Interviewer: The target is the bacterial toxin HicA: MPYKANEILAKLLRAGFIIRRQSGSHIVLRHEDGRQTYVAMHTKDVPTGTFNSILKQAKLTREEFDEL

The starting nanobody, numbered sequentially along its chain, is: QVQLVESGGGVVQPGRSLRLSCAASGSISNAISIGWYRQAPGKQRELVASILIGINIINYADSVKGRFTISRDNSKNTMYLQMNSLKPEDTAVYYCYAVLKSKETGGWTDAEYYWGQGTQVTVSS

The predicted pose of the binder on its target:
């Protein structure tokens, strides 16, 4: 099942990421340990490739992310 | 710049309710995000509830879903946390926060975080 952008954002916030910058619906998130990722806040499901990039930048495994 | 001041904390018995307030010294209607964190003794600070204002998304920690409700009153520059069905594990210092827009560069807006001083909530029999 794909995640929606708002679900991804909520989980990243629970993982300790904070909002650093915003441009319209595009949000940059940063963790105090230096990790950074971004999420485009649309109502559509996030494509798999985009989701994988978000996780890679956040240095989270899918298993870790699912449990957030 | 904004100053945030929490109020409404206290000591209550399990099953009771409290309403926390967070008054801002200036407007938070254009904030990127507002919300509440809590920190219990010996534990890491955790997100309790947040509102992403521009996209109107509300996020709750799993442990408080169905029991806590975040809200705001823009006319009073105040946010609230209604805490129902309180449990001993909700005992913590509760901090409000606001993420305000700051510098804009190339169509991007930087975020600036502001924190309250915290208010103690103790749930014990």
């Amino acid at each position: 099942m794909p995640y929606k952008a708002n679900e991804i954002l909520a989980k990243l916030l629970r993982a300790g990421f904070i909002i650093r910058r915003q441009s319209g619906s595009h949000i940059v998130l940063r963790h105090e340990d230096g990790r950074q990722t971004y999420v485009a806040m649309h109502t559509k499901d996030v494509p798999t490739g985009t989701f994988n990039s978000i996780l890679k930048q956040a240095k989270l495994t899918r298993e870790e992310f699912d449990e957030l | 710049q904004v100053q945030l001041v929490e109020s409404g904390g206290g000591v209550v018995q399990p099953g009771r309710s409290l309403r926390l307030s967070c008054a801002a010294s200036g407007s938070i209607s254009n904030a990127i995000s507002i919300g509440w964190y809590r920190q219990a003794p010996g534990k890491q600070r955790e997100l309790v509830a947040s509102i992403l204002i521009g996209i109107n998304i509300i996020n709750y920690a799993d442990s408080v879903k169905g029991r806590f409700t975040i809200s705001r009153d823009n006319s009073k520059n105040t946010m609230y946390l209604q805490m129902n069905s309180l449990k001993p594990e909700d005992t913590a210092v509760y901090y409000c926060y606001a993420v305000l827009k700051s510098k804009e560069t190339g169509g991007w807006t930087d975020a600036e975080y502001y924190w309250g001083q915290g208010t103690q909530v103790t749930v014990s029999s």

Designer: All the structures and binding outcomes here come from computation, not measurement.

Interviewer: I'm worried that p.Ile32Val/p.Ser33Tyr/p.Leu52Met/p.Gly107Thr might wreck binding. Should I be?

Designer: Yes, binding is predicted to worsen. In the starting design, Ile32 in CDR1 rests against the target's Ile19, which Ser33 only grazes. Leu52 in CDR2 meets the target's Leu9, and the backbone of Gly107 in CDR3 hydrogen-bonds to its Ser23. The variant cannot be placed reliably, and no one substitution can be blamed. The starting design remains the incumbent.

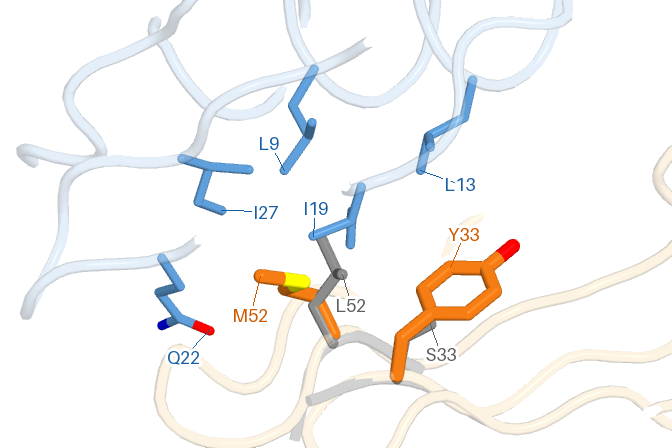
Binder p.Leu52Met and p.Ser33Tyr, overlaid on the earlier pose near target Leu9, Leu13 and Ile19, with old side chains gray, new ones orange and target residues blue. These views use one predicted model apiece and draw its polar contacts as dashes; some don't hold up in repeat predictions, and the text doesn't count them.

Interviewer: Is p.Thr109His an improvement over the incumbent?

Designer: No, it is predicted to be on par, so Thr109 stays. Both residues make a backbone-to-backbone hydrogen bond with the target's Gln22, which may explain why the swap is tolerated. The binder's Ile32 also gains contact with Gln22, to no evident benefit.

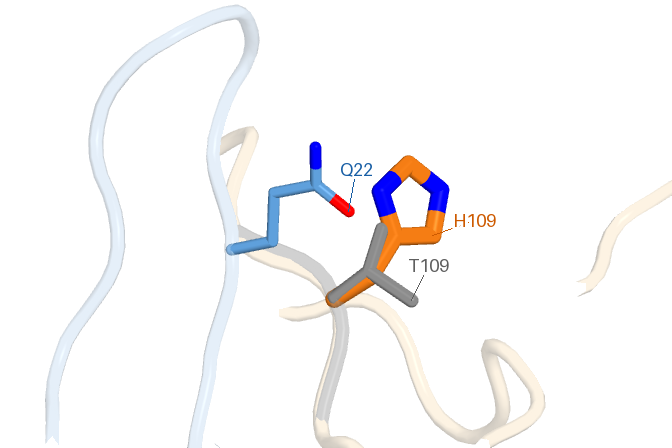
Binder p.Thr109His beside target Gln22.

Interviewer: I'm thinking about p.Leu52Gly/p.Ile55Lys/p.Gly107His/p.Ala111Ser. Worth it?

Designer: Probably not; binding is predicted to fall. The incumbent's Leu52 and Ile55 lie against the target's Leu9 and Met41, Gly107 bonds to its Ser23, and Ala111 sits on its Ile19 and Arg20. Giving up hydrophobic side chains could be costly, but the new pose is too uncertain to tell.

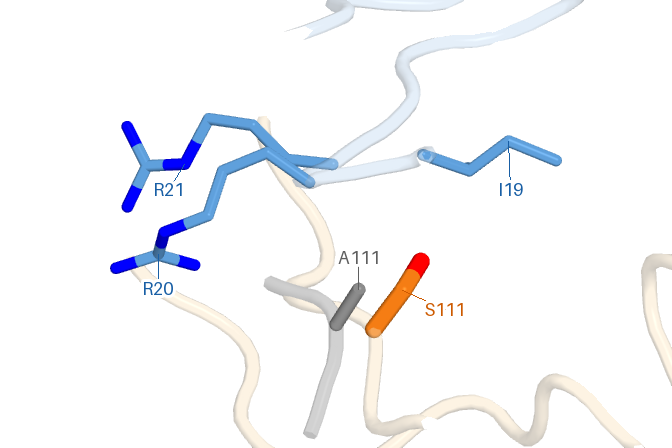
Binder p.Ala111Ser near target Ile19, Arg20 and Arg21.

Interviewer: Will p.Ala111Glu alone let the binder engage the target more strongly?

Designer: No, less strongly, by the prediction. Ala111 pairs its backbone with the target's Arg20, on a strand. The arginines there might seem to invite an acid, but the alanine also touches the target's Ile19, a poor neighbour for a charge. That is only an inference, as glutamate yields no dependable pose.

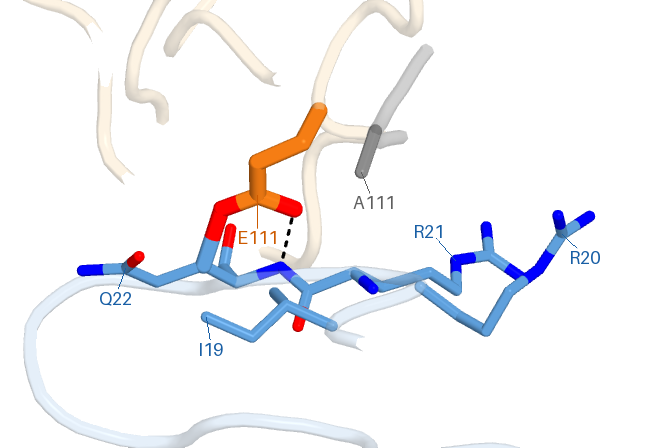
Binder p.Ala111Glu beside target Ile19 through Gln22.

Interviewer: Should I worry about p.Ser33Lys/p.Ile55Asp/p.Asp110Glu/p.Tyr113Asn?

Designer: Yes, weaker binding is expected. Besides the contacts of Ser33 and Ile55, this puts at risk Asp110's salt bridge to the target's Arg21. It also replaces Tyr113, which covers the target's Ile18 and hydrogen-bonds to the backbone of its Ile19. The variant's placement is unclear, so I can't say which contacts survive.

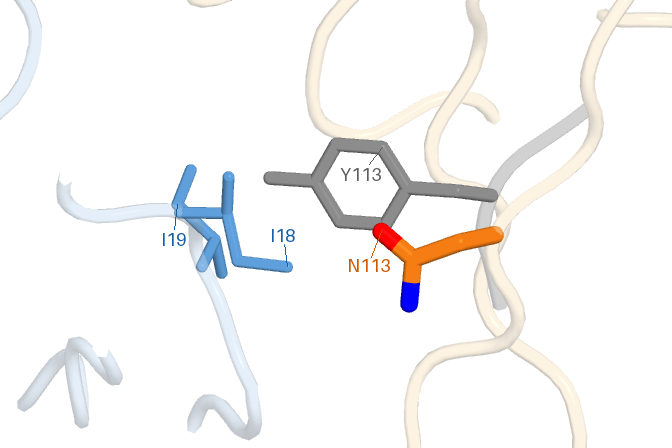
Binder p.Tyr113Asn near target Ile18 and Ile19.

Interviewer: Does p.Tyr113His improve on the incumbent?

Designer: No, the two are predicted to be level, and tyrosine stays. Histidine keeps the contact with the target's Ile18 and the hydrogen bond to its Ile19 backbone, while also leaning on Ile19. The smaller ring seems able to do much the same job.

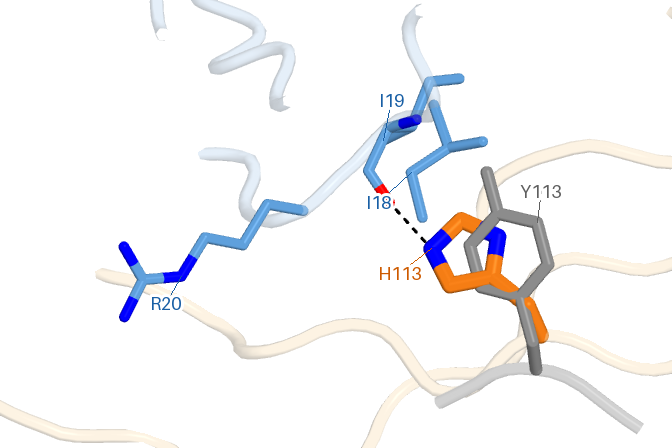
Binder p.Tyr113His beside target Ile18, Ile19 and Arg20.

Interviewer: Would p.Gly107Tyr be worth making?

Designer: Not for binding; no change is expected. The hydrogen bond to the target's Ser23 comes from the binder's backbone and persists with tyrosine. The ring finds no new partner, and glycine stays.

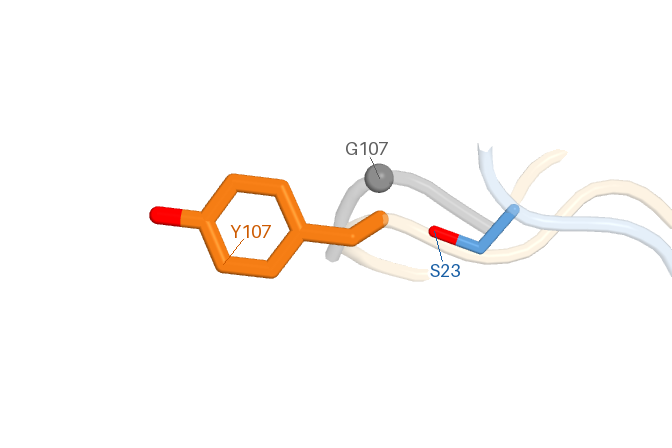
Binder p.Gly107Tyr near target Ser23.

Interviewer: Will p.Tyr113Met make the binder hold on more tightly?

Designer: No, about as tightly in the prediction, so it isn't adopted. Methionine could plausibly cover the target's Ile18, but its side chain cannot replace tyrosine's hydrogen bond to the Ile19 backbone. The pose is uncertain, so contacts can't explain the tie.

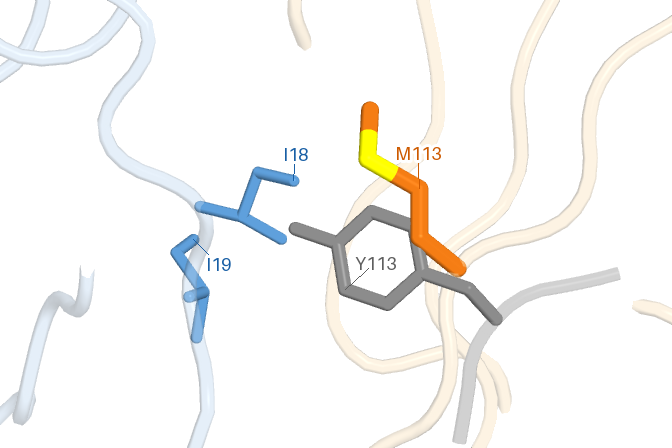
Binder p.Tyr113Met near target Ile18 and Ile19.

Interviewer: Is there reason to fear that p.Ala111Trp will hurt binding?

Designer: No, it is predicted to enhance it greatly, and this becomes the incumbent. Tryptophan keeps alanine's contacts with the target's Ile19 and Arg20, including the backbone pairing. It also reaches the target's Arg21 and hydrogen-bonds to its Gln22. A broad ring can lie along arginine side chains while offering an NH donor, which probably suits this strand better than a small methyl group or a charged glutamate.

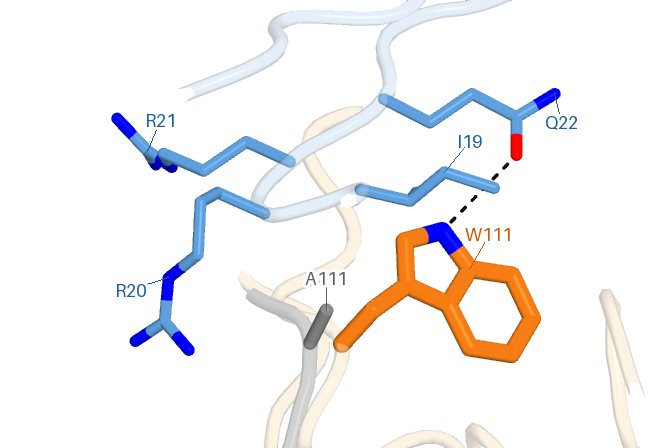
Binder p.Ala111Trp beside target Ile19 through Gln22.

Interviewer: Is adding p.Thr109Pro an improvement?

Designer: No, it is a large predicted setback, with no trustworthy pose. Thr109 pairs its backbone with the target's Gln22. Proline lacks an amide hydrogen and restricts the backbone's shape, so it probably disrupts that pairing, which histidine preserved.

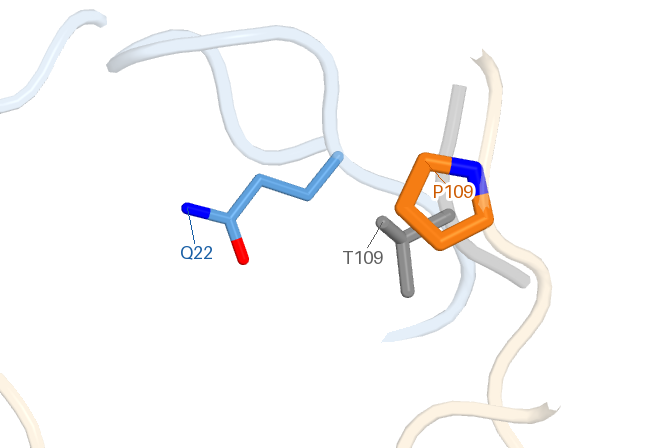
Binder p.Thr109Pro, overlaid on the earlier pose near target Gln22.

Interviewer: How about p.Val99Glu in CDR3? Is that worthwhile?

Designer: Probably not; predicted binding drops sharply. Val99 only brushes the target's Ile19. Glutamate presses against it, and the binder's Tyr113 loses its hydrogen bond to the Ile19 backbone. The closer contact probably puts a charge against a hydrophobic surface and disturbs its neighbour.

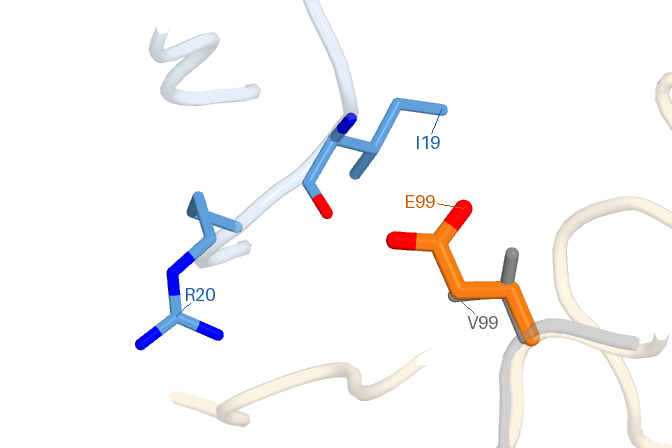
Binder p.Val99Glu near target Ile19 and Arg20.

Interviewer: Will p.Ile55Tyr let the binder engage more strongly?

Designer: Yes, more strongly in the prediction, and it is carried forward. In the incumbent, Ile55 only skims the target's Asn6 and Met41. Tyrosine settles against the target's Ile27 and Met41 and hydrogen-bonds to its Gln22. Its longer reach and polar tip seem to suit a hydrophobic patch with a polar edge.

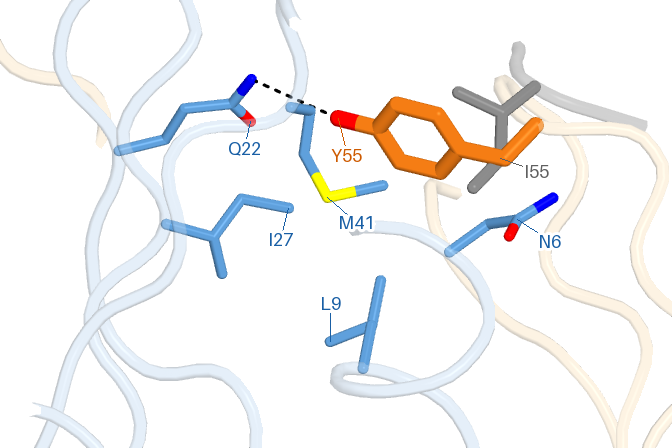
Binder p.Ile55Tyr among target Asn6, Leu9, Gln22, Ile27 and Met41.

Interviewer: Could p.Ser33Ala damage binding?

Designer: No, it seems to leave predicted binding alone, so serine stays. Both small side chains make only glancing contact with the target's Ile19, suggesting that the hydroxyl contributes little.

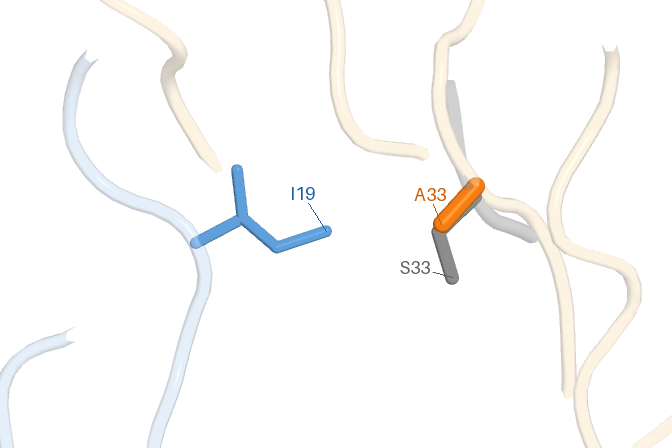
Binder p.Ser33Ala near target Ile19.

Interviewer: Is p.Asp110Tyr better than the incumbent?

Designer: No, it is computed to be on par, and aspartate stays. The salt bridge to the target's Arg21 gives way to tyrosine lying against the same arginine. One interaction may compensate for the other, so the charge looks dispensable.

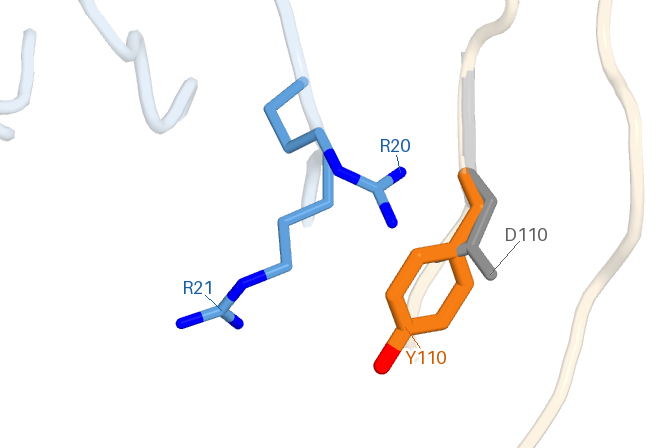
Binder p.Asp110Tyr beside target Arg20 and Arg21.

Interviewer: I'm considering p.Thr109Glu. Worth it?

Designer: Probably not; binding is predicted to fall a long way. The backbone bond to the target's Gln22 survives, but the binder's Ile32 loses contact with the target's Ile19, and framework Leu47 with its Arg14. The interface may shift, though the contacts don't show why glutamate would cause that. Keeping the backbone bond is apparently not enough.

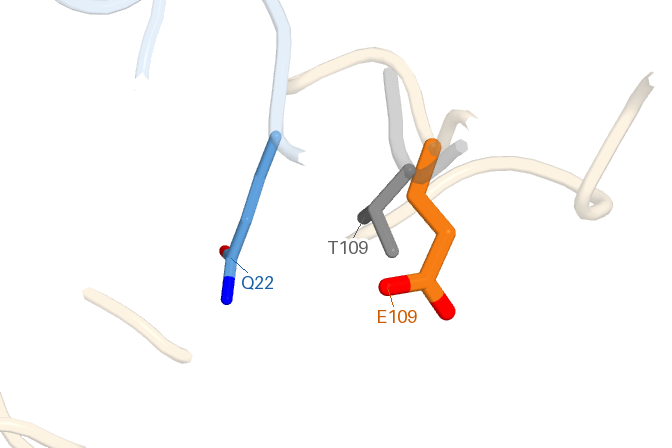
Binder p.Thr109Glu beside target Gln22.

Interviewer: Will p.Ser33Asn/p.Leu52Thr/p.Ile57Leu/p.Tyr113Glu strengthen the interaction?

Designer: Yes, stronger binding is predicted, making this the incumbent. Leu52 lay firmly against Leu9 and Leu13 on the target's helix, whereas threonine only grazes them and Ile19. Position 57 trades the target's Asn6 for its Leu9 and Ala10. Asn33 lightly touches the target's Leu13 as well as Ile19. Glu113 keeps the target's Ile18 but gives up Ile19 and the hydrogen bond, while framework Trp115 gains contact with Ile18. This step alone can't apportion the credit.

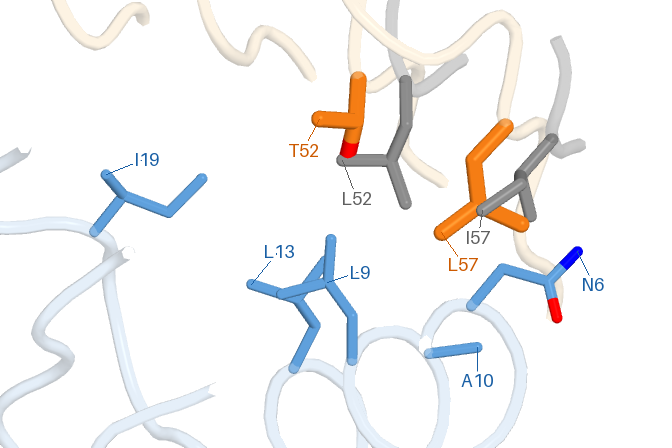
Binder p.Ile57Leu and p.Leu52Thr near target Asn6, Leu9, Ala10, Leu13 and Ile19.

Interviewer: Should p.Ser50Asp in CDR2 worry me?

Designer: Yes, binding is expected to weaken. Serine and aspartate both just reach the target's Leu13, so the contacts don't explain it. One possibility is the cost of partly burying a charge beside a leucine.

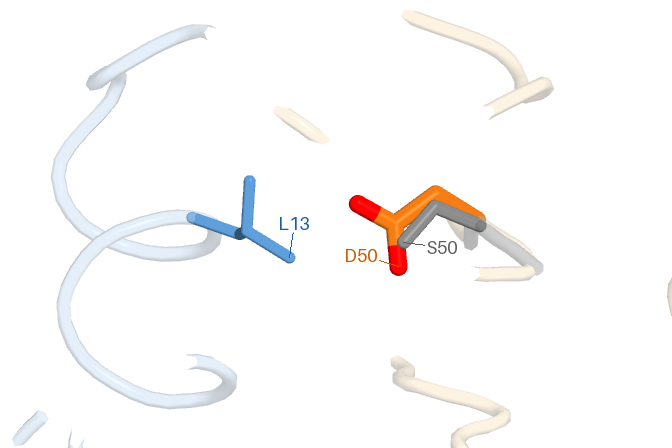
Binder p.Ser50Asp near target Leu13.

Interviewer: Is the reversion p.Thr52Leu an improvement?

Designer: No, it is a predicted step backward. Leucine restores firm contact with the target's Leu9 and Leu13, but the binder's Leu57 loses its hold on Leu9. This isolates a benefit of threonine in this design, perhaps because a smaller residue leaves room for Leu57 to reach the helix.

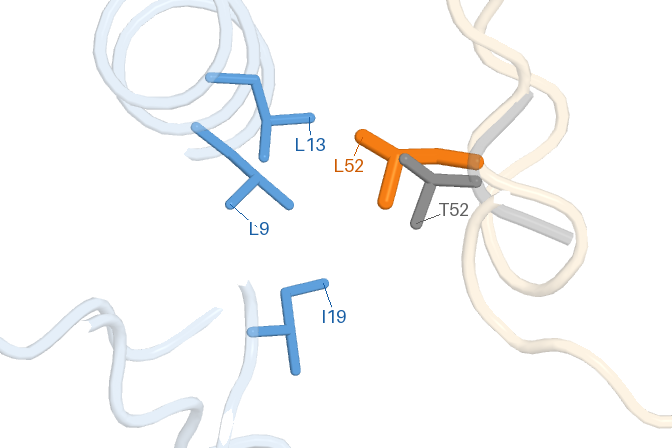
Binder p.Thr52Leu near target Leu9, Leu13 and Ile19.

Interviewer: Would p.Asn33Trp/p.Thr52Trp/p.Asn59Asp/p.Glu113Leu be worth making?

Designer: Probably not; a steep fall in binding is predicted. Replacing light contacts, Trp33 presses on the target's Leu13, Ile18 and Ile19, and Trp52 on its Leu9, Leu13 and Ile19. Leu113 still meets the target's Ile18. Asp59 forms a salt bridge with the target's Arg14 but gives up asparagine's hold on Ala10, including a hydrogen bond to its backbone. The binder's Ile32, Tyr55 and Leu57 lose the target's Ile19, Ile27 and Leu9, respectively. Crowding is plausible, but no substitution can be singled out.

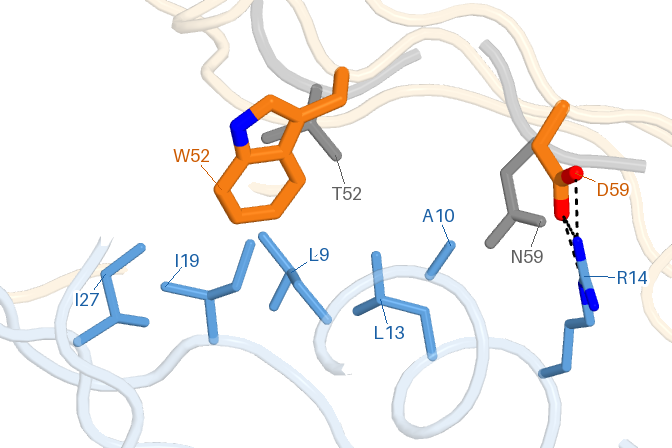
Binder p.Thr52Trp and p.Asn59Asp near target Leu9, Ala10, Leu13, Arg14, Ile19 and Ile27.

Interviewer: Which design comes out best overall?

Designer: The one carrying p.Ser33Asn/p.Leu52Thr/p.Ile55Tyr/p.Ile57Leu/p.Ala111Trp/p.Tyr113Glu. It is predicted to bind far better than the start, and its interface is modelled with confidence.

Its sequence is: QVQLVESGGGVVQPGRSLRLSCAASGSISNAINIGWYRQAPGKQRELVASITIGYNLINYADSVKGRFTISRDNSKNTMYLQMNSLKPEDTAVYYCYAVLKSKETGGWTDWEEYWGQGTQVTVSS

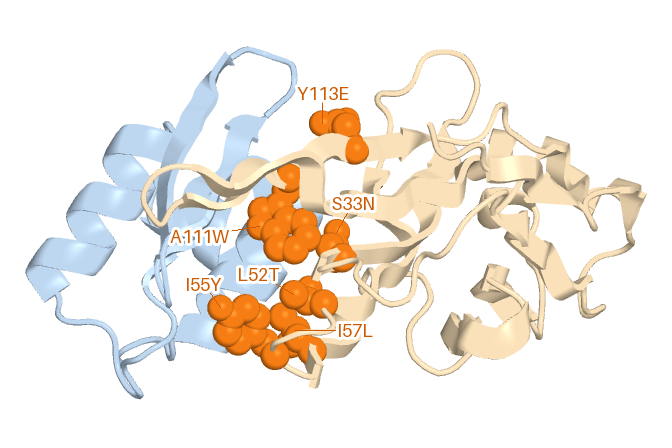
The whole final complex, with the target pale blue, the binder pale orange and side chains that differ from the start as orange spheres.

Interviewer: So what does this target want from a binder?

Designer: The predictions favor CDR3 running along the target's strand from Ile18 to Ser23, with backbone hydrogen bonds from binder positions 107, 109 and 111. They favor a large aromatic at 111 and tyrosine at 55, both bonding to the target's Gln22. The binder's Trp108 and Ile32 also cover this strand, though neither is varied alone. Position 110 accepts aspartate or tyrosine against the target's Arg21, and 113 tolerates varied side chains.

On the target's helix, the favored arrangement is a small threonine at binder position 52, with Leu57 against Leu9 and Ala10, Leu47 against Leu13 and Arg14, and Asn59 hydrogen-bonding to Ala10 and Arg14.

The predictions argue against proline at 109 and acids at 50, 99, 109 and 111, despite the target's arginines. They also disfavor extra bulk at 52, where closer contact seems to come at a neighbour's expense.